Designing a minibinder for a ribonuclease P protein

The site on this target, the protein component of ribonuclease P from Prevotellaceae, posed a problem of mixed chemistry. Aromatic and aliphatic side chains lay among serines and positively charged residues. A binder had to cover nonpolar surface while supplying partners for any polar groups it took out of water.

Target sequence: MPTVRPFKLSKWERICGRTLLEKLFTGGKSKSFSVFPLRVVYLLTDQPDGDLQHVVPVKMMVSVSKRHFKRAVKRNRVKRQVREAYRLNKEIVVSAMADSPNRQLLLGFIWMSDELHDSDTVTRSMQVLLKRIADKL

Starting design, 74 residues: MDEEEMMLRSIYDFIPTFPKLALNMFIDDLEEIKETGKFTDKAKKLLKKILERFKKNDPEIYEKAKKEYKKVIQ

Computed backbone of the complex, before any changes:
């Protein structure tokens, strides 16, 4: 019986630092759409110069505004829930990037709701978001 | 609040800090509304509030947003 490996979301698959966030949010070339309770902002860009040891096809981040939840505990709980949904379904977009090794997909997931939602709801929305992006790649 | 209204509200929050992103969101949402035919009175009110916030924050982005809005609403 084969060993089932856990799906991993490494630190290299997360958007860290200002340069990529600025490309995604200020560059003017991003596309977006929504499947409640998430909006995704995405940008297909060239692989960054520099660190060849940590080249990954997709990087992501999660944003949860203080206007939705004043307490950091709730915002962090939502961020973990969204990251978990992505981690379990990321192959939808990672596999779609296989033919584009010089490109990198940047994803920003934005929480839209004033309420918490169960993990099944967040996961269904994540799957739809990722399938729609993959179809456009 | 319905899902269409929440979609449009997310644009409003980005306008002061990320006006180019907000413009792209606005254009993409207009396209979705046009394709689905879901153009409610509440959506119209929210789209007008978004245009006013563009006008206050970035008049050049506002003119682009207004042009795209006219293509869909008329």
């Amino acid at each position: 019986m084969p060993t089932v490996r856990p799906f991993k979301l490494s630190k290299w698959e997360r958007i860290c630092g200002r340069t990529l966030l600025e490309k995604l949010f200020t560059g003017g070339k991003s596309k977006s759409f929504s499947v409640f309770p998430l909006r995704v902002v995405y940008l297909l860009t060239d692989q960054p110069d520099g660190d060849l040891q940590h080249v990954v096809p997709v990087k992501m981040m999660v944003s949860v505004s203080k206007r939705h939840f004043k307490r950091a505990v709730k915002r962090n709980r939502v961020k973990r829930q969204v990251r978990e949904a992505y981690r379990l379904n990321k192959e939808i977009v990672v596999s779609a990037m296989a033919d584009s090794p010089n490109r990198q997909l940047l994803l920003g997931f934005i929480w839209m709701s004033d309420e918490l939602h169960d993990s099944d709801t967040v996961t269904r929305s994540m799957q739809v978001l990722l399938k729609r992006i993959a179809d456009k790649l | 609040m319905d899902e269409e209204e929440m979609m449009l509200r997310s644009i409003y929050d980005f306008i002061p800090t990320f006006p180019k992103l907000a413009l792209n969101m606005f254009i993409d949402d207009l396209e979705e509304i046009k394709e689905t035919g879901k153009f409610t009175d509440k959506a119209k009110k929210l789209l007008k509030k978004i245009l006013e916030r563009f006008k206050k924050n970035d008049p050049e982005i506002y003119e682009k947003a207004k042009k795209e809005y006219k293509k869909v609403i008329q």

The starting design met the target with its first two helices and the loop between them. Each candidate carried one or more substitutions and was compared with the parent sequence, the best design up to that point. All structures and binding effects described here were computed, and none was measured.

1. K to N at position 20 was predicted to bind much more weakly. In the parent sequence, this lysine in helix 2 lay against target G28; with asparagine, the binder could not be placed reliably. A long, flexible side chain may have been needed to reach that surface.

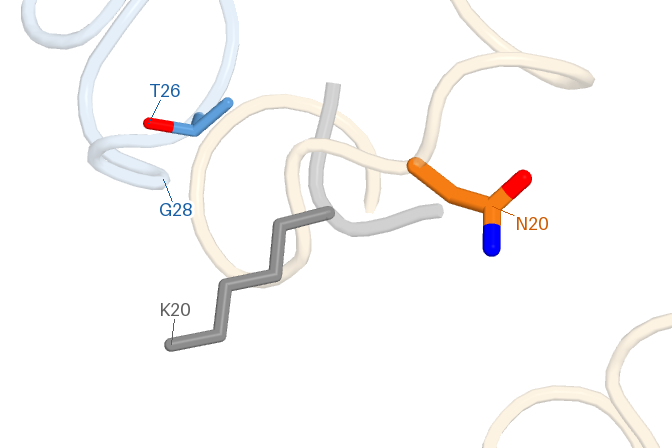
K to N at position 20, overlaid on the parent's pose near target T26 and G28, with the old side chain gray, the new one orange and target residues blue. Here and below, any dashes link polar atoms that lie close in one sampled model; only those that persist from model to model count as bonds in the text.

2. With L to M at position 21, the candidate ranked lower. The leucine, in helix 2, had nestled against target F25 and V41, and the methionine version gave no dependable binding geometry. Both residues are hydrophobic, so leucine's branched shape probably mattered.

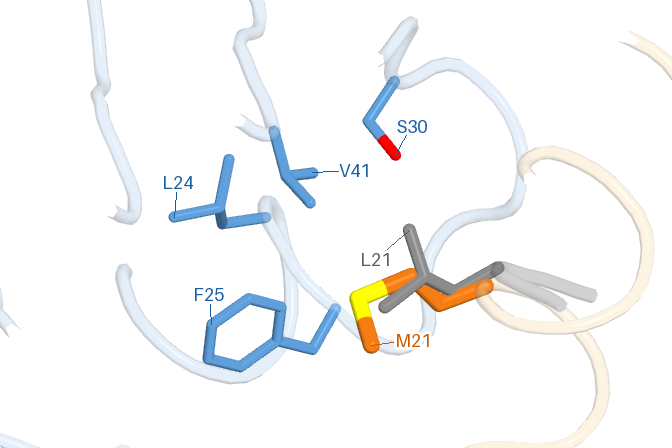
L to M at position 21, with target L24, F25, S30 and V41.

3. I to T at position 11 was predicted to bind more tightly. Isoleucine in helix 1 had only grazed target R39, whereas threonine formed a hydrogen bond with it, as did the backbone of binder M25. Binder M7 lost its contact with target S34, and binder E32 its salt bridge to target R132, but better polar pairing around R39 apparently outweighed these losses. This candidate became the parent sequence.

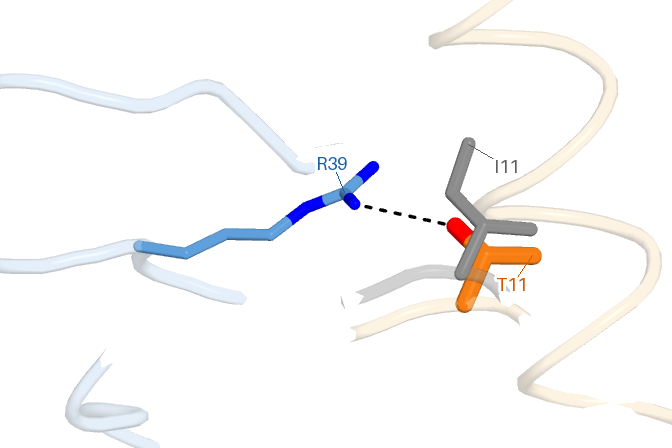
I to T at position 11, beside target R39.

4. S to A at position 10 left the binder far less likely to bind, by the model. The serine in helix 1 had been hydrogen-bonded to target R39, and the alanine version had no trustworthy placement. Since the two residues differ only by a hydroxyl, that bond was probably important.

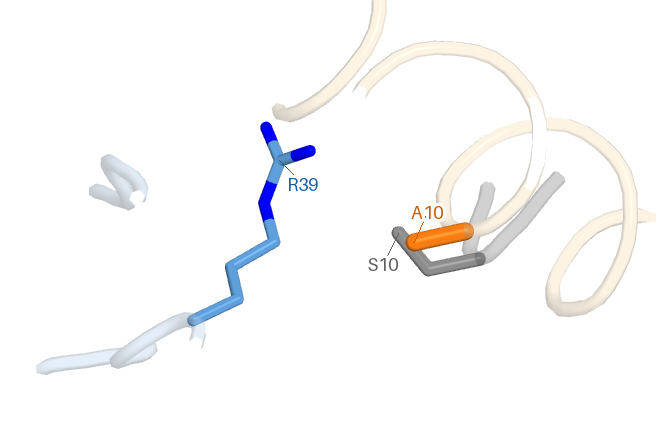
S to A at position 10, beside target R39.

5. The candidate with F to E at position 18 ranked far lower. From the loop between the helices, phenylalanine had rested on target F25 and T26, while glutamate made no lasting contact. A carboxylate favors water and was presumably a poor replacement for a ring on this largely nonpolar patch.

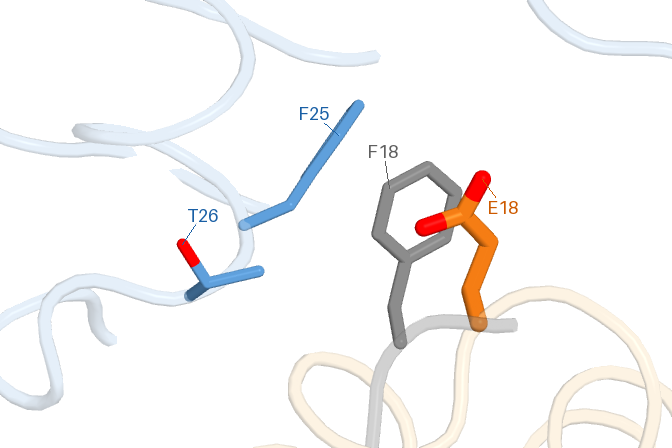
F to E at position 18, with target F25 and T26.

6. F to P at position 14 was expected to give a much weaker binder. The phenylalanine had covered target I110, and with proline the complex was poorly defined. Proline removed the aromatic ring and also the backbone NH that helps maintain a helix, so lost packing, distortion of helix 1, or both could have been responsible.

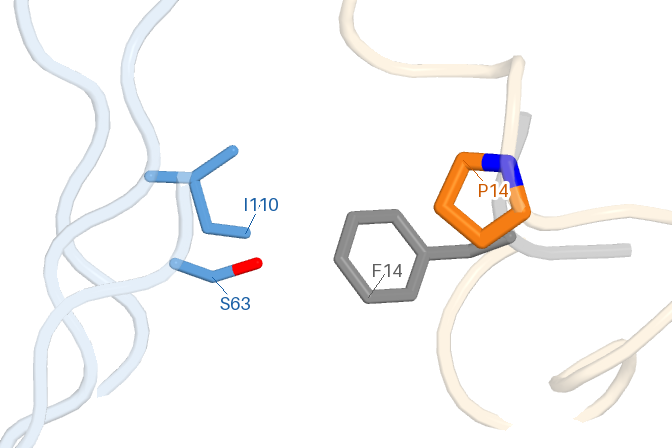
F to P at position 14, with target S63 and I110.

7. E to Y at position 3 was inferior by the score. Near the start of helix 1, glutamate had lain against target F36; tyrosine touched target S34 instead. Offering an aromatic ring near F36 thus produced no aromatic pairing, and the new contact seemingly did not repay the old one.

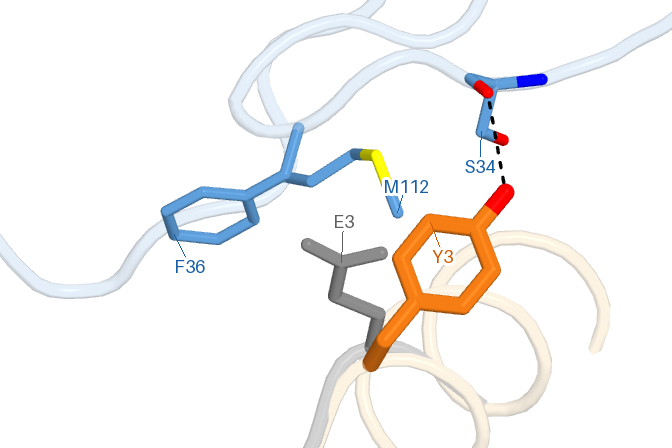
E to Y at position 3, with target S34, F36 and M112.

8. After M to D at position 25, predicted binding was much weaker. The methionine in helix 2 had lain along target R39 while its backbone formed a hydrogen bond to that residue. Aspartate might seem a natural partner for arginine, yet no convincing complex emerged. The position probably called for a long nonpolar side chain to cover the arginine.

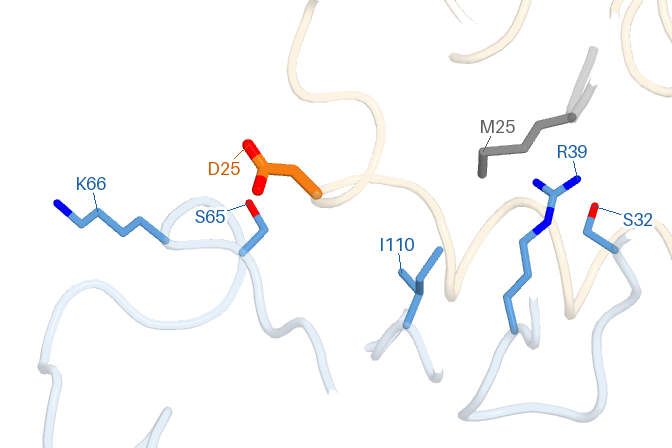
M to D at position 25, overlaid on the parent's pose with target S32, R39, S65, K66 and I110.

9. M to A at position 6 ranked higher. Alanine touched target F36 and M112, just as methionine had, so the contacts alone did not explain the gain. A methyl group may have filled the space adequately, with less flexibility to lose on binding and good support for helix 1. The substitution was carried forward.

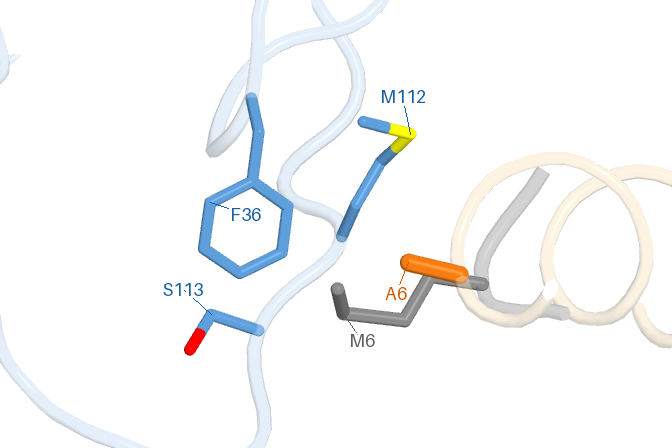
M to A at position 6, with target F36, M112 and S113.

10. The next candidate combined E to P at position 3, T to I at 11, G to T at 37 and D to P at 41, and it was predicted to bind more weakly. Binder P3 stayed against target F36, and binder positions 37 and 41 remained off the interface. Restoring isoleucine removed the hydrogen bond from position 11 to target R39. The backbone bonds from binder M25 to target R39 and from binder L21 to target F25 also disappeared, although binder E32 regained its salt bridge to target R132. The reversal at position 11 was a plausible cause, given candidate 3, but it was not isolated here.

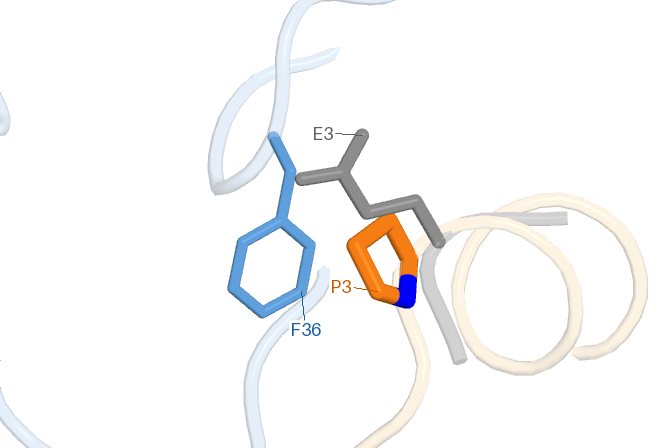
E to P at position 3, beside target F36.

11. R to M at position 9 ranked far lower. The arginine in helix 1 had stood close to target R67, a like charge, so removing it might have been expected to relieve repulsion. Instead, the binder's placement became uncertain, a result that the parent's contacts did not explain.

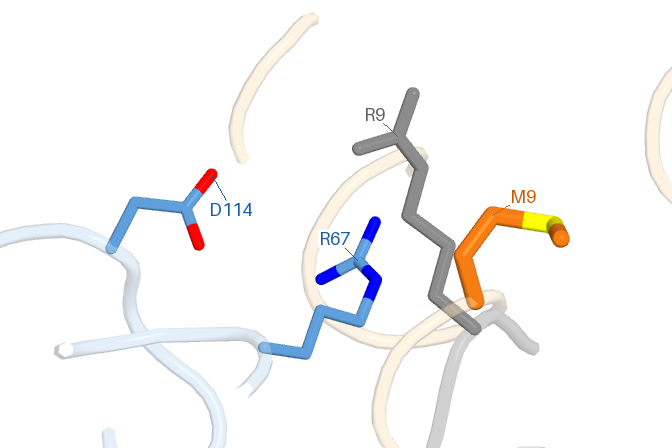
R to M at position 9, with target R67 and D114.

12. Together, E to T at position 3, A to E at 6, K to E at 20 and M to I at 25 were far inferior by the score. In the parent sequence, binder E3 touched target F36, A6 touched target F36 and M112, K20 now lay on target T26, and M25 covered target R39. The candidate had no reliable binding geometry. A charge beside nonpolar residues, a charge reversal and a shorter, branched side chain were all possible liabilities, and their effects could not be separated.

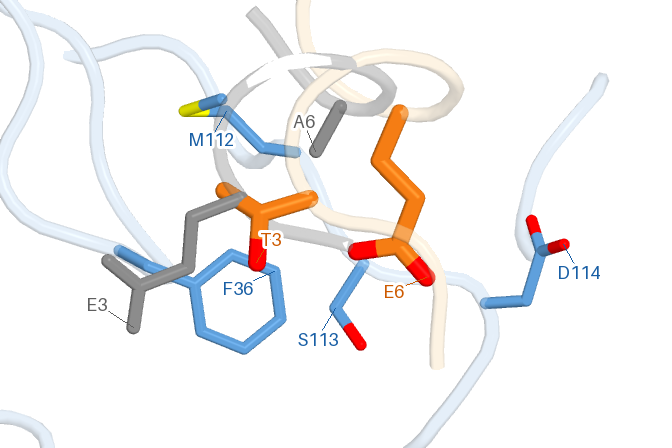
A to E at position 6 and E to T at position 3, with target F36, M112, S113 and D114.

13. With K to S at position 20, the candidate was much less likely to bind, by the model. Lysine had reached target T26, and the serine version could not be positioned with confidence. As with asparagine, a short polar residue probably lacked the necessary reach, although loss of the positive charge could also have mattered.

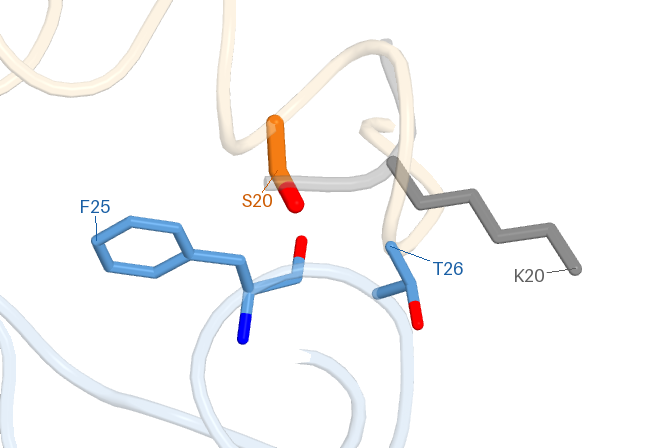
K to S at position 20, overlaid on the parent's pose with target F25 and T26.

14. A candidate with M to P at position 1, E to P at 3, R to M at 9 and I to L at 50 was expected to be a stronger binder. Binder M1 had only brushed target M112 and D114, whereas P1 settled on target F36 and P3 no longer touched the target. Binder M9 lay against target R67 without the former like-charge pairing, and binder F14 gained contact with target F25. Position 50, in helix 3, stayed off the interface. The same substitution at position 9 had ranked far lower alone, so its effect appeared to depend on its companions, and none could be credited individually. All four entered the parent sequence.

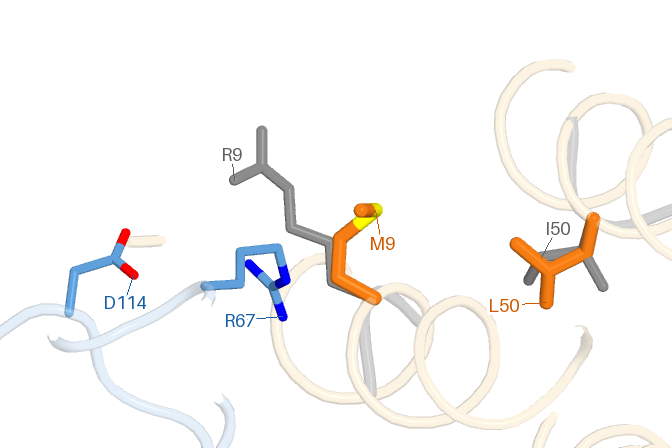
R to M at position 9 and I to L at position 50, with target R67 and D114.

15. M to F at position 9 was predicted to weaken binding greatly. Methionine had lain against target R67, but the ring hardly reached it. Binder M7 and S10 lost their hydrogen bonds to target R39, with S10 bonding to the backbone of target M112 instead, and binder M7 replaced A6 against target F36. The rigid ring may have shifted helix 1 in a way that the flexible methionine and arginine had not.

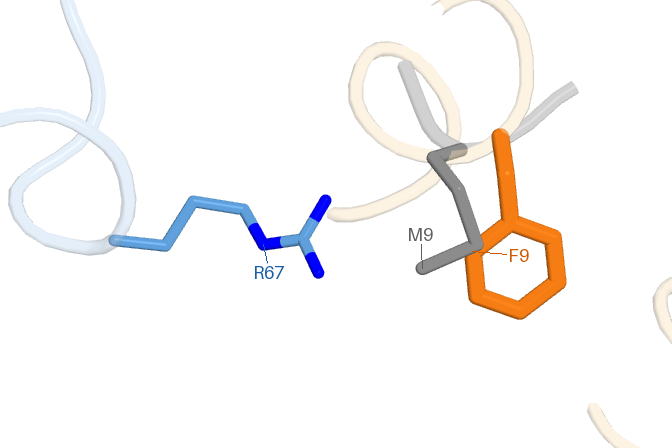
M to F at position 9, beside target R67.

16. D to E at position 29 ranked far lower. Glutamate kept the salt bridge to target R39 and added packing against it. Elsewhere in helix 2, however, binder N24 lost its hydrogen bond to target S30 and leaned on target G28, while binder D28 lost its salt bridge to target K31 and its packing against target S32. One extra methylene seemed enough to disturb these neighbors.

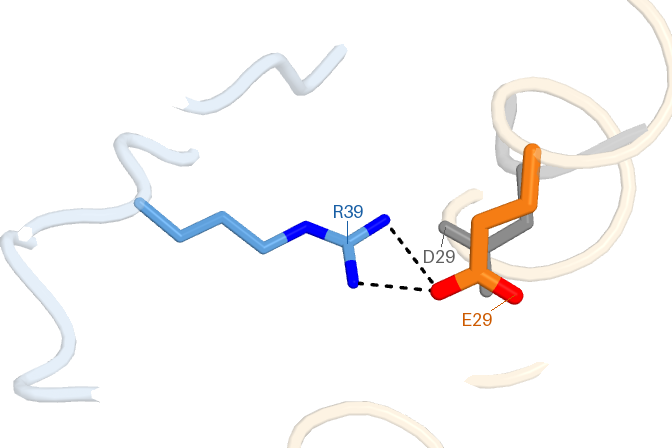
D to E at position 29, beside target R39.

17. A to G at position 6 gave a candidate expected to be a weaker binder. Alanine had touched target F36, while glycine only skimmed target M112. Binder S10 and D28 also lost packing against target M112 and S32, respectively, although binder D13 gained a hydrogen bond to target S65. Glycine probably gave up both a useful methyl group and some helix stability.

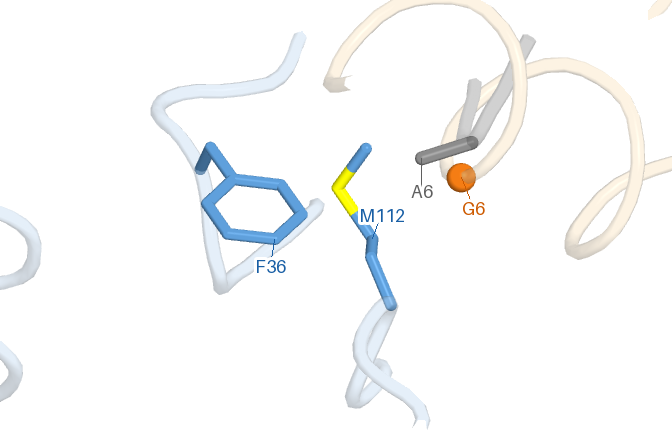
A to G at position 6, with target F36 and M112.

18. F to Y at position 18, E to K at 31, K to G at 38 and K to R at 49 together ranked about level with the parent sequence, which was retained. Tyrosine kept phenylalanine's contact with target F25 and also touched target T26; the other substituted positions stayed off the interface. Binder N24 moved its hydrogen bond to the backbone of target S30, and binder D28 lost its salt bridge to target K31. Keeping an aromatic ring appeared tolerable, though gains and losses may have cancelled.

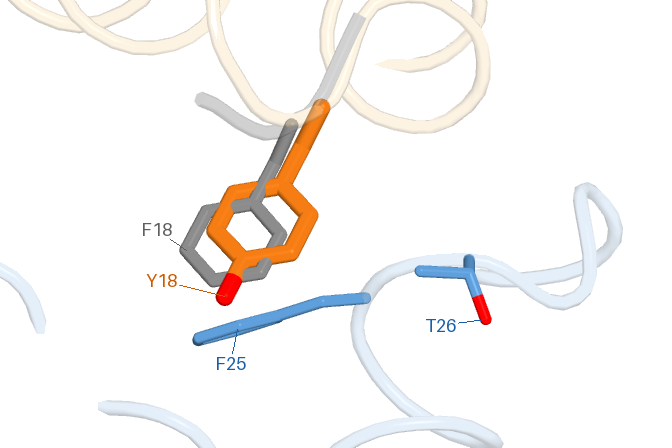
F to Y at position 18, with target F25 and T26.

Candidate 14 was the best design overall. It ranked far higher than the starting design, and its interface was predicted with confidence. Its substituted residues were P1, P3, A6, M9, T11 and L50.

Final sequence: PDPEEAMLMSTYDFIPTFPKLALNMFIDDLEEIKETGKFTDKAKKLLKKLLERFKKNDPEIYEKAKKEYKKVIQ

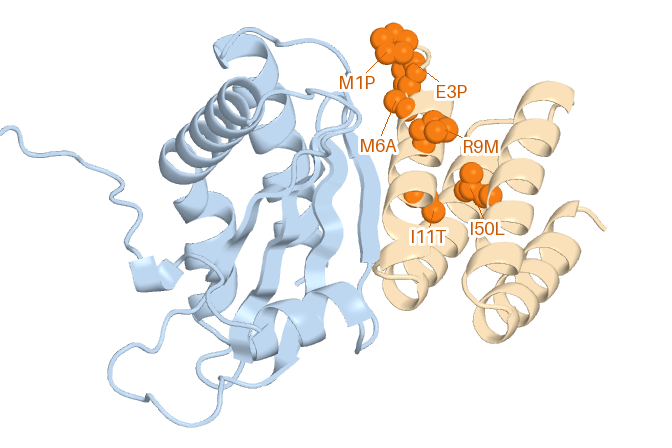
The final complex, with the target pale blue, the binder pale orange and side chains that differ from the start as orange spheres.

The predictions favored a binder that surrounded target R39 with well-fitted partners: hydroxyls at binder positions 10 and 11, a long nonpolar methionine at 25 and a short aspartate at 29. Around target F25, V41 and I110, they favored nonpolar cover from binder F14, L21 and an aromatic ring at 18, with the long lysine at 20 reaching target T26. Alanine at binder position 6 suited target F36 better than either methionine or glycine. Methionine at 9 was favored only in company with P1, P3 and L50. Binder D13 paired with target R67, and binder N24 and D28 with target S30 to S32, although these positions were never varied.

The changes to avoid, by the same predictions, were acidic residues at binder positions 18 and 25, short side chains at 20, loss of the hydroxyl at 10, proline at 14, and bulky rings at 3 or 9. Even conservative exchanges at 21 and 29 ranked lower, suggesting that this target called for the right length and shape of side chain as well as the right charge or polarity.